Client: My target is a STAS domain-containing protein, and my binder is an antibody Fv. What is the site like?

Target sequence: MHVIVGTTRARIVLSGEIDADLGADLQEATAAAEDSGLPVEIDAHHVTFMDSSGVAFLARLASRGPHRVRVLRAPPTVRFLLEVTRIGELLDIVDVDPGFDLDEPPGSGAGTTD

Starting Fv: VH: QVQLQESGPGLVKPSETLSLTCTVSGFVTIRGEWHWVRQAPGKGLEWLGVISSSGSTRYNTPFTSRLTISVDTSKNQFSLKLSSVTAADTAVYYCARDWNIYGYHWGQGTLVTVSS VL: EIVLTQSPDFQSVTPKEKVTITCRASQSVFLILHWYQQKPDQSPKLLIKHVSILSSGIPSRFSGSGSGTDFTLTINSLEAEDAATYYCQQNLLSPDTFGQGTKLEIK

Computed backbone of the complex, before any changes:
């Protein structure tokens, strides 16, 4: 899991199992995204499992920021959780990755390196 | 395990500034969200404010003019200053850590009495 | 601000009885609701996080349920050591808020 802060958007990339073991990382990613002041998006394409800690993370991001959060390529398990919890009503769920890197101005580099 | 311990003067005169420190110990850095909560004798819990590891703060509305929360990463400490205190500020003051919004892990609390 | 209202404020209970405490939120907190136990002269102790997940070391006689705005803490077979004040809490939106507390005493 890592955070990429561009010039116009911040992206949080999730992969694998999202559970309590990621608690510190999820909280740090939230803080980095909020500190950027940019619209936030979640790349969920490689998520294989999510428990209440992952759902809580999405609920907090969806509820606190000034911009609607986009969730990209959510797998069926994540979509189901967002539906039954109704947190999906607060999010923009997008089936495709609209692109991030090549067509944007050079990123600030804050929070993420690659 | 992260451990939290509040410290500071137990008695403060009215109109002065209440100043408390929360010392964080254990193997973990000062990551997370760090809260101050108080409890007047026989009363419920009152949230005062929070500081993130980046130094960003949020204060409960009644306290925005009197409350300052700060962090000293070199000492693994965060601090509370509440100015212009009155007897109504007499309470047990707790620091707490919020870890992935799983609820708070609390310090021991310290009683501060505001009295002439 | 999200207001949490607990019921009852006070209850005198007999050991081995089932105890139910409710918490109602003024707006949905989804699953972001926690329960604390506070004994006299002690700091609050996290019992249950995210509605229903027992914190480490908490006895299985404690359970939580609910969603959205209506939540319940249950103690299935009350023990004398459970005499305490219980608080619900939300930390979804700032300011973080607590219920007013429910004091349980052993009769």
């Amino acid at each position: 899991m890592h955070v990429i802060v561009g010039t116009t958007r911040a992206r949080i990339v999730l992969s694998g199992e999202i559970d309590a073991d990621l608690g510190a990382d999820l909280q740090e990613a939230t803080a980095a995204a909020e500190d950027s002041g940019l619209p936030v998006e979640i790349d969920a394409h490689h998520v294989t499992f999510m428990d209440s800690s992952g759902v809580a993370f999405l609920a907090r991001l969806a509820s606190r920021g000034p911009h609607r959060v986009r969730v990209l390529r959510a797998p069926p398990t994540v979509r189901f959780l967002l539906e039954v919890t109704r947190i999906g009503e607060l999010l923009d769920i997008v089936d495709v990755d609209p692109g991030f890197d090549l067509d944007e101005p050079p990123g600030s580099g804050a929070g993420t390196t690659d | 395990q992260v451990q939290l311990q509040e410290s500071g003067p137990g008695l403060v005169k009215p109109s002065e500034t209440l100043s408390l420190t929360c010392t964080v110990s254990g193997f973990v850095t000062i990551r997370g969200e760090w809260h101050w909560v108080r409890q007047a004798p026989g009363k419920g819990l009152e949230w005062l404010g929070v500081i993130s590891s980046s130094g960003s703060t949020r204060y409960n509305t009644p306290f925005t003019s009197r409350l300052t929360i700060s962090v000293d990463t070199s000492k693994n400490q965060f601090s509370l200053k509440l100015s212009s205190v009155t007897a109504a500020d007499t309470a047990v003051y707790y620091c707490a850590r919020d870890w992935n919004i799983y609820g708070y892990h609390w310090g021991q609390g310290t009683l501060v009495t505001v009295s002439s | 601000e999200i207001v949490l209202t607990q019921s009852p404020d006070f209850q005198s209970v007999t050991p081995k009885e089932k105890v139910t405490i409710t918490c109602r939120a003024s707006q949905s907190v989804f699953l972001i609701l926690h329960w604390y136990q506070q004994k006299p002269d002690q700091s609050p102790k996290l019992l249950i996080k995210h509605v229903s997940i027992l914190s480490s070391g908490i006895p299985s006689r404690f359970s939580g349920s609910g969603s959205g705005t209506d939540f319940t803490l249950t103690i299935n077979s009350l023990e004398a050591e459970d005499a305490a004040t219980y608080y619900c809490q939300q930390n979804l939106l700032s300011p973080d808020t607590f219920g007013q507390g429910t004091k349980l005493e052993i009769k």

Consultant: It is mostly helical, with small alanines and serines lying among acidic residues and arginines. Every structure and binding effect discussed here is computed, not measured. Residues are numbered sequentially along each chain, rather than by an antibody scheme.

Client: The first design combines heavy-chain Ser54→Asn and Asp98→His. What is your best estimate: does the pair strengthen, weaken or preserve binding?

Consultant: Strengthens it, by this prediction, so the pair enters the baseline, the best design so far. In CDR-H2, Asn54 keeps serine's hydrogen bond to target Asp35, and in CDR-H3, His98 keeps the backbone hydrogen bond to target Gln27. Elsewhere, heavy-chain Ile101 gains contact with target Phe57, and light-chain Asn91 gains a backbone hydrogen bond to target Arg60. The substitutions arrive together, so neither can take the credit alone.

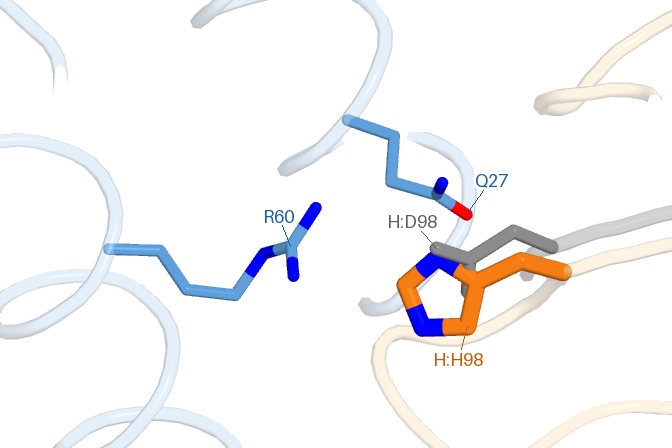
Heavy-chain Asp98→His is shown near target Gln27 and Arg60, with the old side chain gray, the new one orange and target residues blue. In every panel, a dashed line is a polar contact in that particular model; only those that persist from model to model count as bonds in the text.

Client: Is the heavy-chain Asn100→Tyr design a weaker or stronger partner for the target?

Consultant: Much weaker, the predictions suggest. Asn100, in CDR-H3, lies against target Gly23, hydrogen-bonds to the backbone of target Ala24 and makes a backbone hydrogen bond to target Gln27. With tyrosine, the complex cannot be modelled reliably. My inference is that a bulky ring cannot replace a small amide so close to the helix. Asn100 stays.

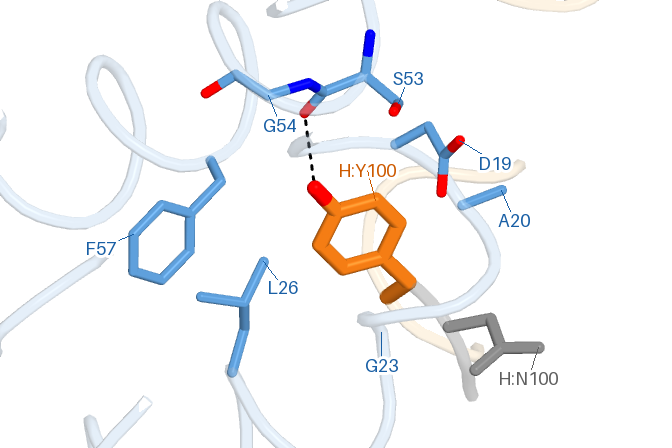
Heavy-chain Asn100→Tyr is shown among target residues including Ala20, Gly23, Leu26 and Phe57.

Client: Is complex formation favoured or disfavoured by heavy-chain Trp99→Leu?

Consultant: Favoured, as computed, and Leu99 joins the baseline. Both side chains rest on target Ala24 from CDR-H3. Heavy-chain Ile101 picks up contact with target Ala56, while light-chain His50 loses it. An alanine offers only a methyl group, so leucine may cover it adequately while leaving the loop more room to settle.

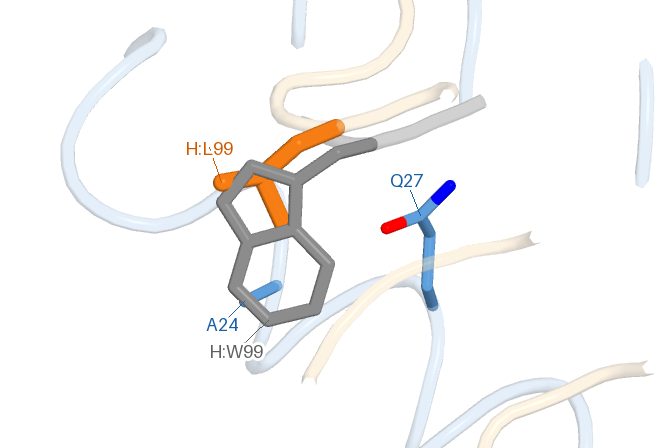
Heavy-chain Trp99→Leu is shown beside target Ala24 and Gln27.

Client: Suppose I claim that the heavy-chain His98→Leu design and the baseline bind about equally. True or false?

Consultant: False; the variant is predicted to bind better and becomes the baseline. The backbone hydrogen bond to target Gln27 persists, as it needs no particular side chain. Nearby, heavy-chain Asn100 gains a hydrogen bond to the backbone of target Gly23, and heavy-chain Ile101 trades target Ser53 for Arg60. Heavy-chain Tyr102 now leans on that serine instead of hydrogen-bonding to it, and light-chain Asp96 loses a salt bridge to target Arg64. Leucine may help indirectly, by adjusting how CDR-H3 sits.

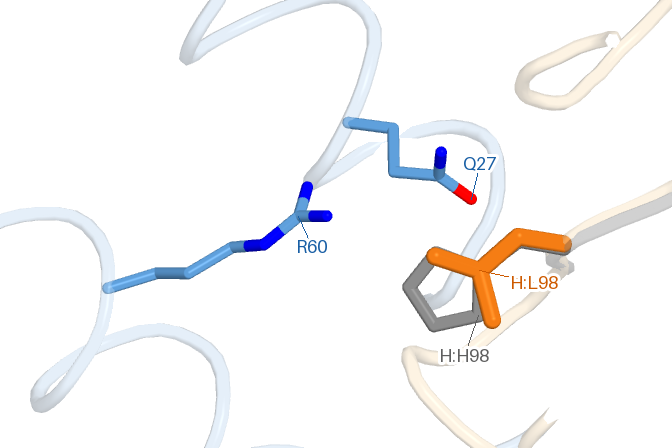
Heavy-chain His98→Leu is shown with target Gln27 and Arg60.

Client: Give me a verdict on heavy-chain Gly32→Tyr: tighter, looser or the same binding?

Consultant: Far looser, as modelled, so the baseline stands. Gly32, in CDR-H1, only grazes target Gln27, and tyrosine finds no lasting contact. Its neighbour, heavy-chain Arg31, shifts toward target Gln27 and Ala31, giving up its contact with target Ala24 and its salt bridge to Asp25. The added bulk seems to displace a useful neighbour.

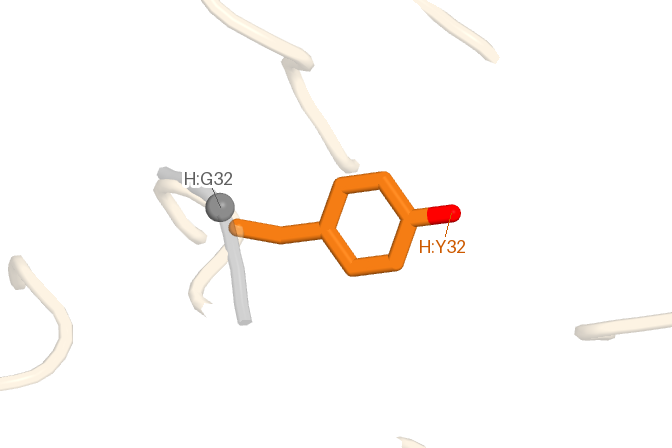
Heavy-chain Gly32→Tyr is shown with the old binder laid onto the new pose and no target residue near enough to draw.

Client: Is binding lost with heavy-chain Gly32→His?

Consultant: Yes, predicted binding declines sharply. Like glycine, histidine just brushes target Gln27. Heavy-chain Arg31 again loses target Ala24 and Asp25, and heavy-chain Leu99 also leaves that alanine. Gains elsewhere, including the salt bridge between light-chain Asp96 and target Arg64, do not compensate. Both results suggest that this loop needs glycine's small size or backbone freedom, and Gly32 stays.

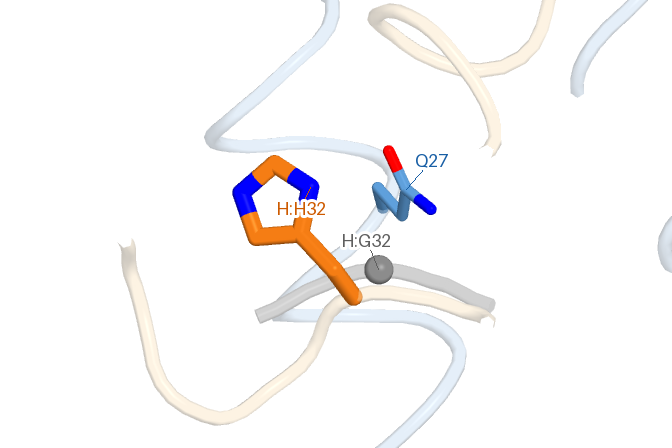
Heavy-chain Gly32→His is shown near target Gln27, with the old binder laid onto the new pose.

Client: Could you estimate whether heavy-chain Glu33→Tyr strengthens, weakens or preserves binding?

Consultant: Weakens it greatly, by the computed estimate. Glu33, in CDR-H1, forms a salt bridge with target Arg60. The tyrosine design has no dependable placement on the target, so I cannot describe its contacts. Removing the negative charge opposite that arginine is a plausible cause, though the ring's size could matter too. Glu33 is kept.

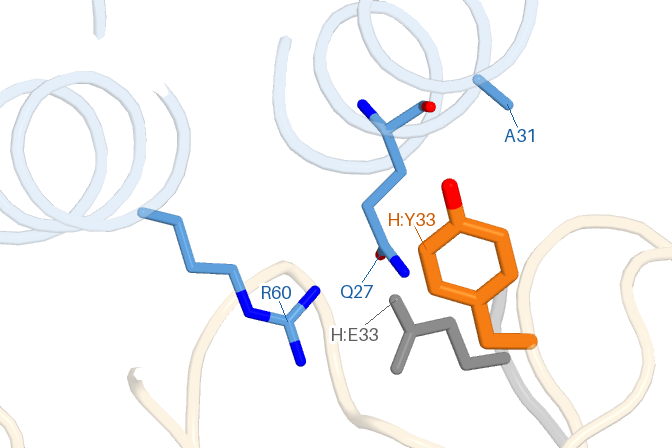
Heavy-chain Glu33→Tyr is shown near target Gln27, Ala31 and Arg60, with the variant laid onto the earlier design's pose.

Client: Does heavy-chain Leu99→Gln make a weaker or stronger partner?

Consultant: Weaker, it appears from the modelling, so Leu99 remains. Leucine covers target Ala24, whereas glutamine holds no consistent contact. Heavy-chain Asn100 also loses its bond to target Gly23, and heavy-chain Ile101 its contact with target Arg60. A polar amide is probably a poor match for alanine's methyl group. Together with the tryptophan result, this points to a medium-sized nonpolar side chain.

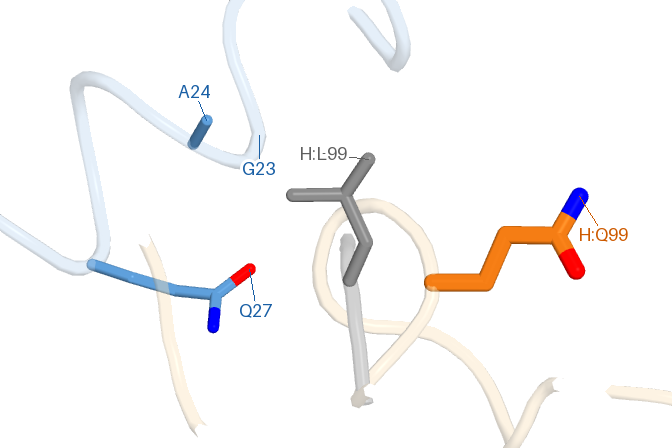
Heavy-chain Leu99→Gln is shown beside target Gly23, Ala24 and Gln27.

Client: Does light-chain Leu31→Val favour or disfavour complex formation?

Consultant: It is predicted to disfavour it, and the baseline is unchanged. Leu31, in CDR-L1, sits against target Val55 and Ala56, while valine scarcely reaches the former. Heavy-chain Ile101 gains target Phe57, and heavy-chain Tyr102 returns to hydrogen-bonding with target Ser53. Valine is still nonpolar, so its shorter reach is the likely problem.

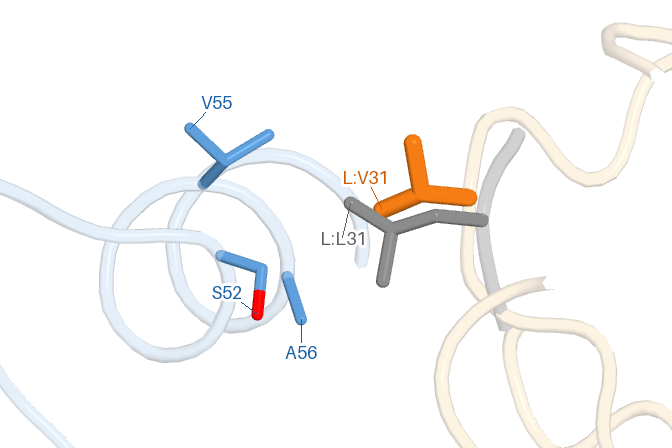
Light-chain Leu31→Val is shown with target Ser52, Val55 and Ala56.

Client: True or false: the heavy-chain Ile101→Met design and the baseline bind about equally?

Consultant: True, about equally in the predictions. Ile101, in CDR-H3, contacts target Ala56 and Arg60. Methionine keeps those and also reaches target Leu26, Ser53 and Phe57, while new hydrogen bonds form elsewhere to target Glu28. However, heavy-chain Leu99 loses target Ala24, heavy-chain Asn100 its bond to target Gly23, and light-chain Phe30 its contact with target Ala59. The gains and losses may cancel, so a broader footprint need not help. The baseline keeps Ile101.

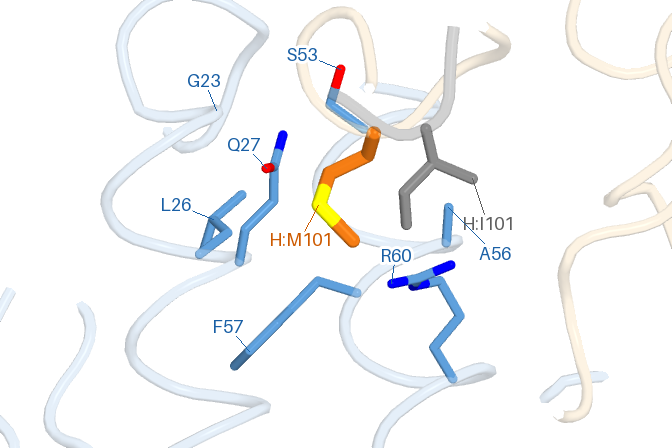
Heavy-chain Ile101→Met is shown among target residues including Leu26, Ser53, Ala56, Phe57 and Arg60.

Client: What is the verdict on light-chain Leu92→Ser: tighter, looser or the same?

Consultant: Much looser, by computation. Leu92, in CDR-L3, nestles against target Ala59 and Ser63 and makes a backbone hydrogen bond to target Arg64. The serine design yields no trustworthy bound structure. Serine could in principle keep a backbone bond, so I suspect the missing nonpolar bulk. The substitution is not carried forward.

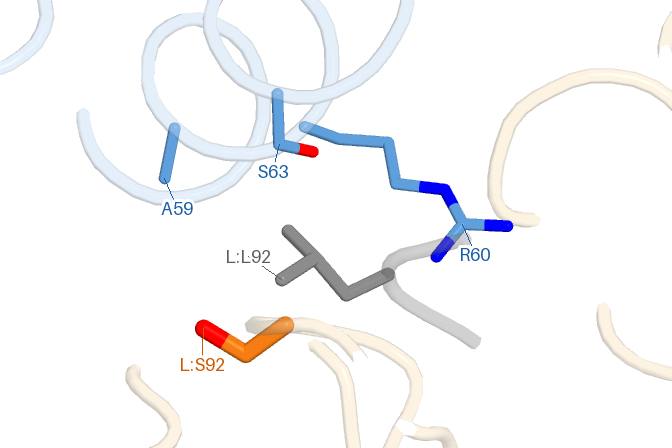
Light-chain Leu92→Ser is shown near target Ala59, Arg60 and Ser63.

Client: Is binding lost with light-chain Leu92→Gln?

Consultant: Yes, it is expected to fall steeply. The bound arrangement is again too uncertain to say what replaces leucine's contacts with target Ala59 and Ser63. Glutamine is much nearer leucine in size than serine is, which suggests that nonpolar character or branched shape matters as well as volume. Leu92 stays.

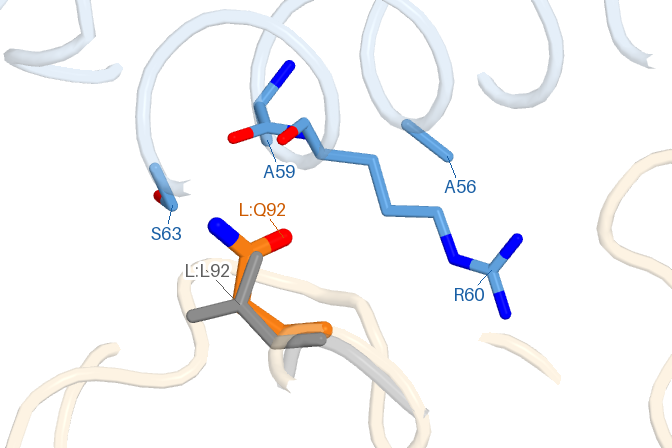
Light-chain Leu92→Gln is shown near target Ala56, Ala59, Arg60 and Ser63, with the variant laid onto the earlier design's pose.

Client: By your best estimate, do heavy-chain Arg31→His and Arg58→His together strengthen, weaken or preserve binding?

Consultant: They weaken it greatly, by this prediction, and neither is kept. Arg31 lies across target Ala24 and forms salt bridges with target Asp25 and Glu28; the shorter, mostly neutral histidine merely skims Ala24 and Glu28. In CDR-H2, Arg58 sits near the like charge of target Arg64, while His58 makes no stable contact. Losing the salt bridges may outweigh any relief from repulsion, but this design cannot separate the effects.

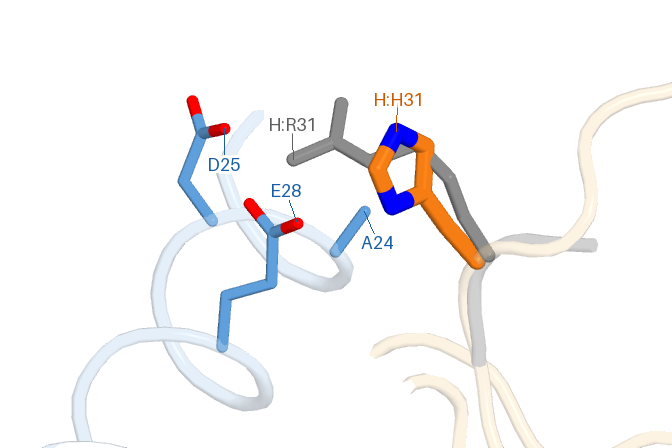
Heavy-chain Arg31→His is shown with target Ala24, Asp25 and Glu28.

Client: Is the light-chain Leu31→Thr design a weaker or stronger partner?

Consultant: Far weaker, as modelled, so Leu31 remains. Leucine's packing against target Val55 and Ala56 gives way to glancing contact with target Ser52 and Ala56. Further off, heavy-chain Asn54 and Asn100 lose their hydrogen bonds to target Asp35 and Gly23, respectively. Threonine is short like valine but also polar, which may explain its larger penalty on this nonpolar patch.

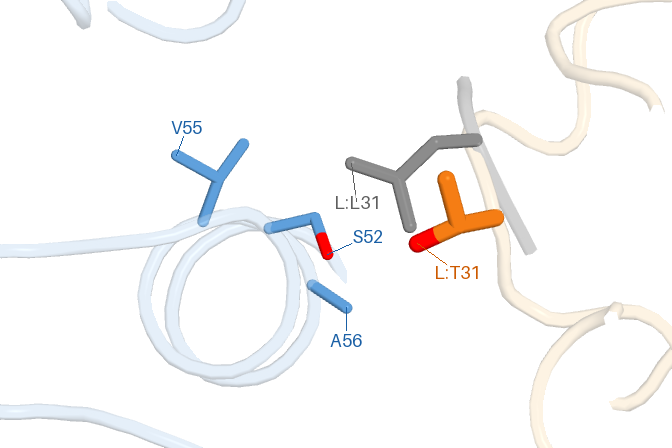
Light-chain Leu31→Thr is shown beside target Ser52, Val55 and Ala56.

Client: Is complex formation favoured or disfavoured by heavy-chain Arg31→Gly?

Consultant: Strongly disfavoured, in the predictions, and the baseline holds. Glycine retains neither the contact with target Ala24 nor the salt bridges to target Asp25 and Glu28. Light-chain Phe30 also loses target Ala59, and light-chain Leu31 loses target Val55 and Ala56. Here the arginine is changed alone, supporting the inference that it anchors the Fv at the acidic patch.

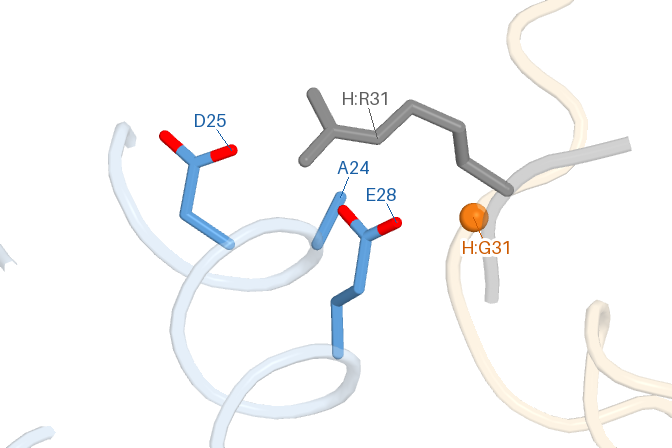
Heavy-chain Arg31→Gly is shown near target Ala24, Asp25 and Glu28.

Client: Which design comes out best overall?

Consultant: The one carrying heavy-chain Ser54→Asn, Asp98→Leu and Trp99→Leu, with the light chain unchanged. It is predicted to bind far better than the start, and its interface is modelled with confidence.

Its sequence: VH: QVQLQESGPGLVKPSETLSLTCTVSGFVTIRGEWHWVRQAPGKGLEWLGVISSNGSTRYNTPFTSRLTISVDTSKNQFSLKLSSVTAADTAVYYCARLLNIYGYHWGQGTLVTVSS VL: EIVLTQSPDFQSVTPKEKVTITCRASQSVFLILHWYQQKPDQSPKLLIKHVSILSSGIPSRFSGSGSGTDFTLTINSLEAEDAATYYCQQNLLSPDTFGQGTKLEIK

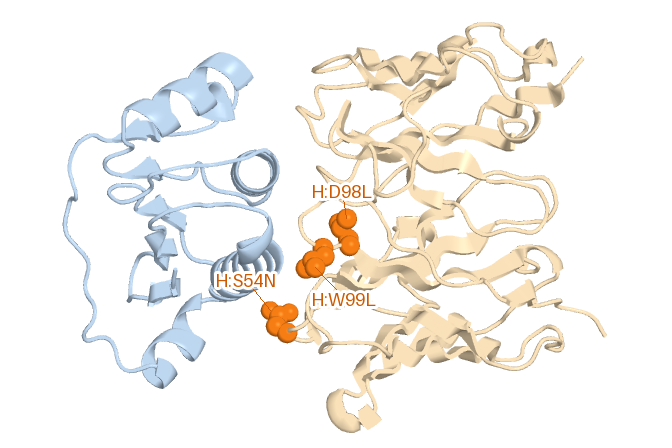
The whole final complex is shown with the target pale blue, the binder pale orange and the side chains that differ from the start as orange spheres.

Client: So what does this target want from a binder?

Consultant: The predictions favour complementary charges alongside close nonpolar packing. Heavy-chain Arg31 meets target Asp25 and Glu28, and heavy-chain Glu33 meets target Arg60. Leucine suits the small helical residues: heavy-chain 99 on target Ala24, light-chain 31 on target Val55 and Ala56, and light-chain 92 on target Ala59 and Ser63.

In the heavy chain, they also favour leucine at 98, a compact hydrogen-bonding asparagine at 100, and either isoleucine or methionine at 101. Asn54 bonds to target Asp35, though its separate value is unknown. They argue against rings at heavy-chain 32, 33 and 100, removing the paired charges, and making the packing leucines shorter or polar.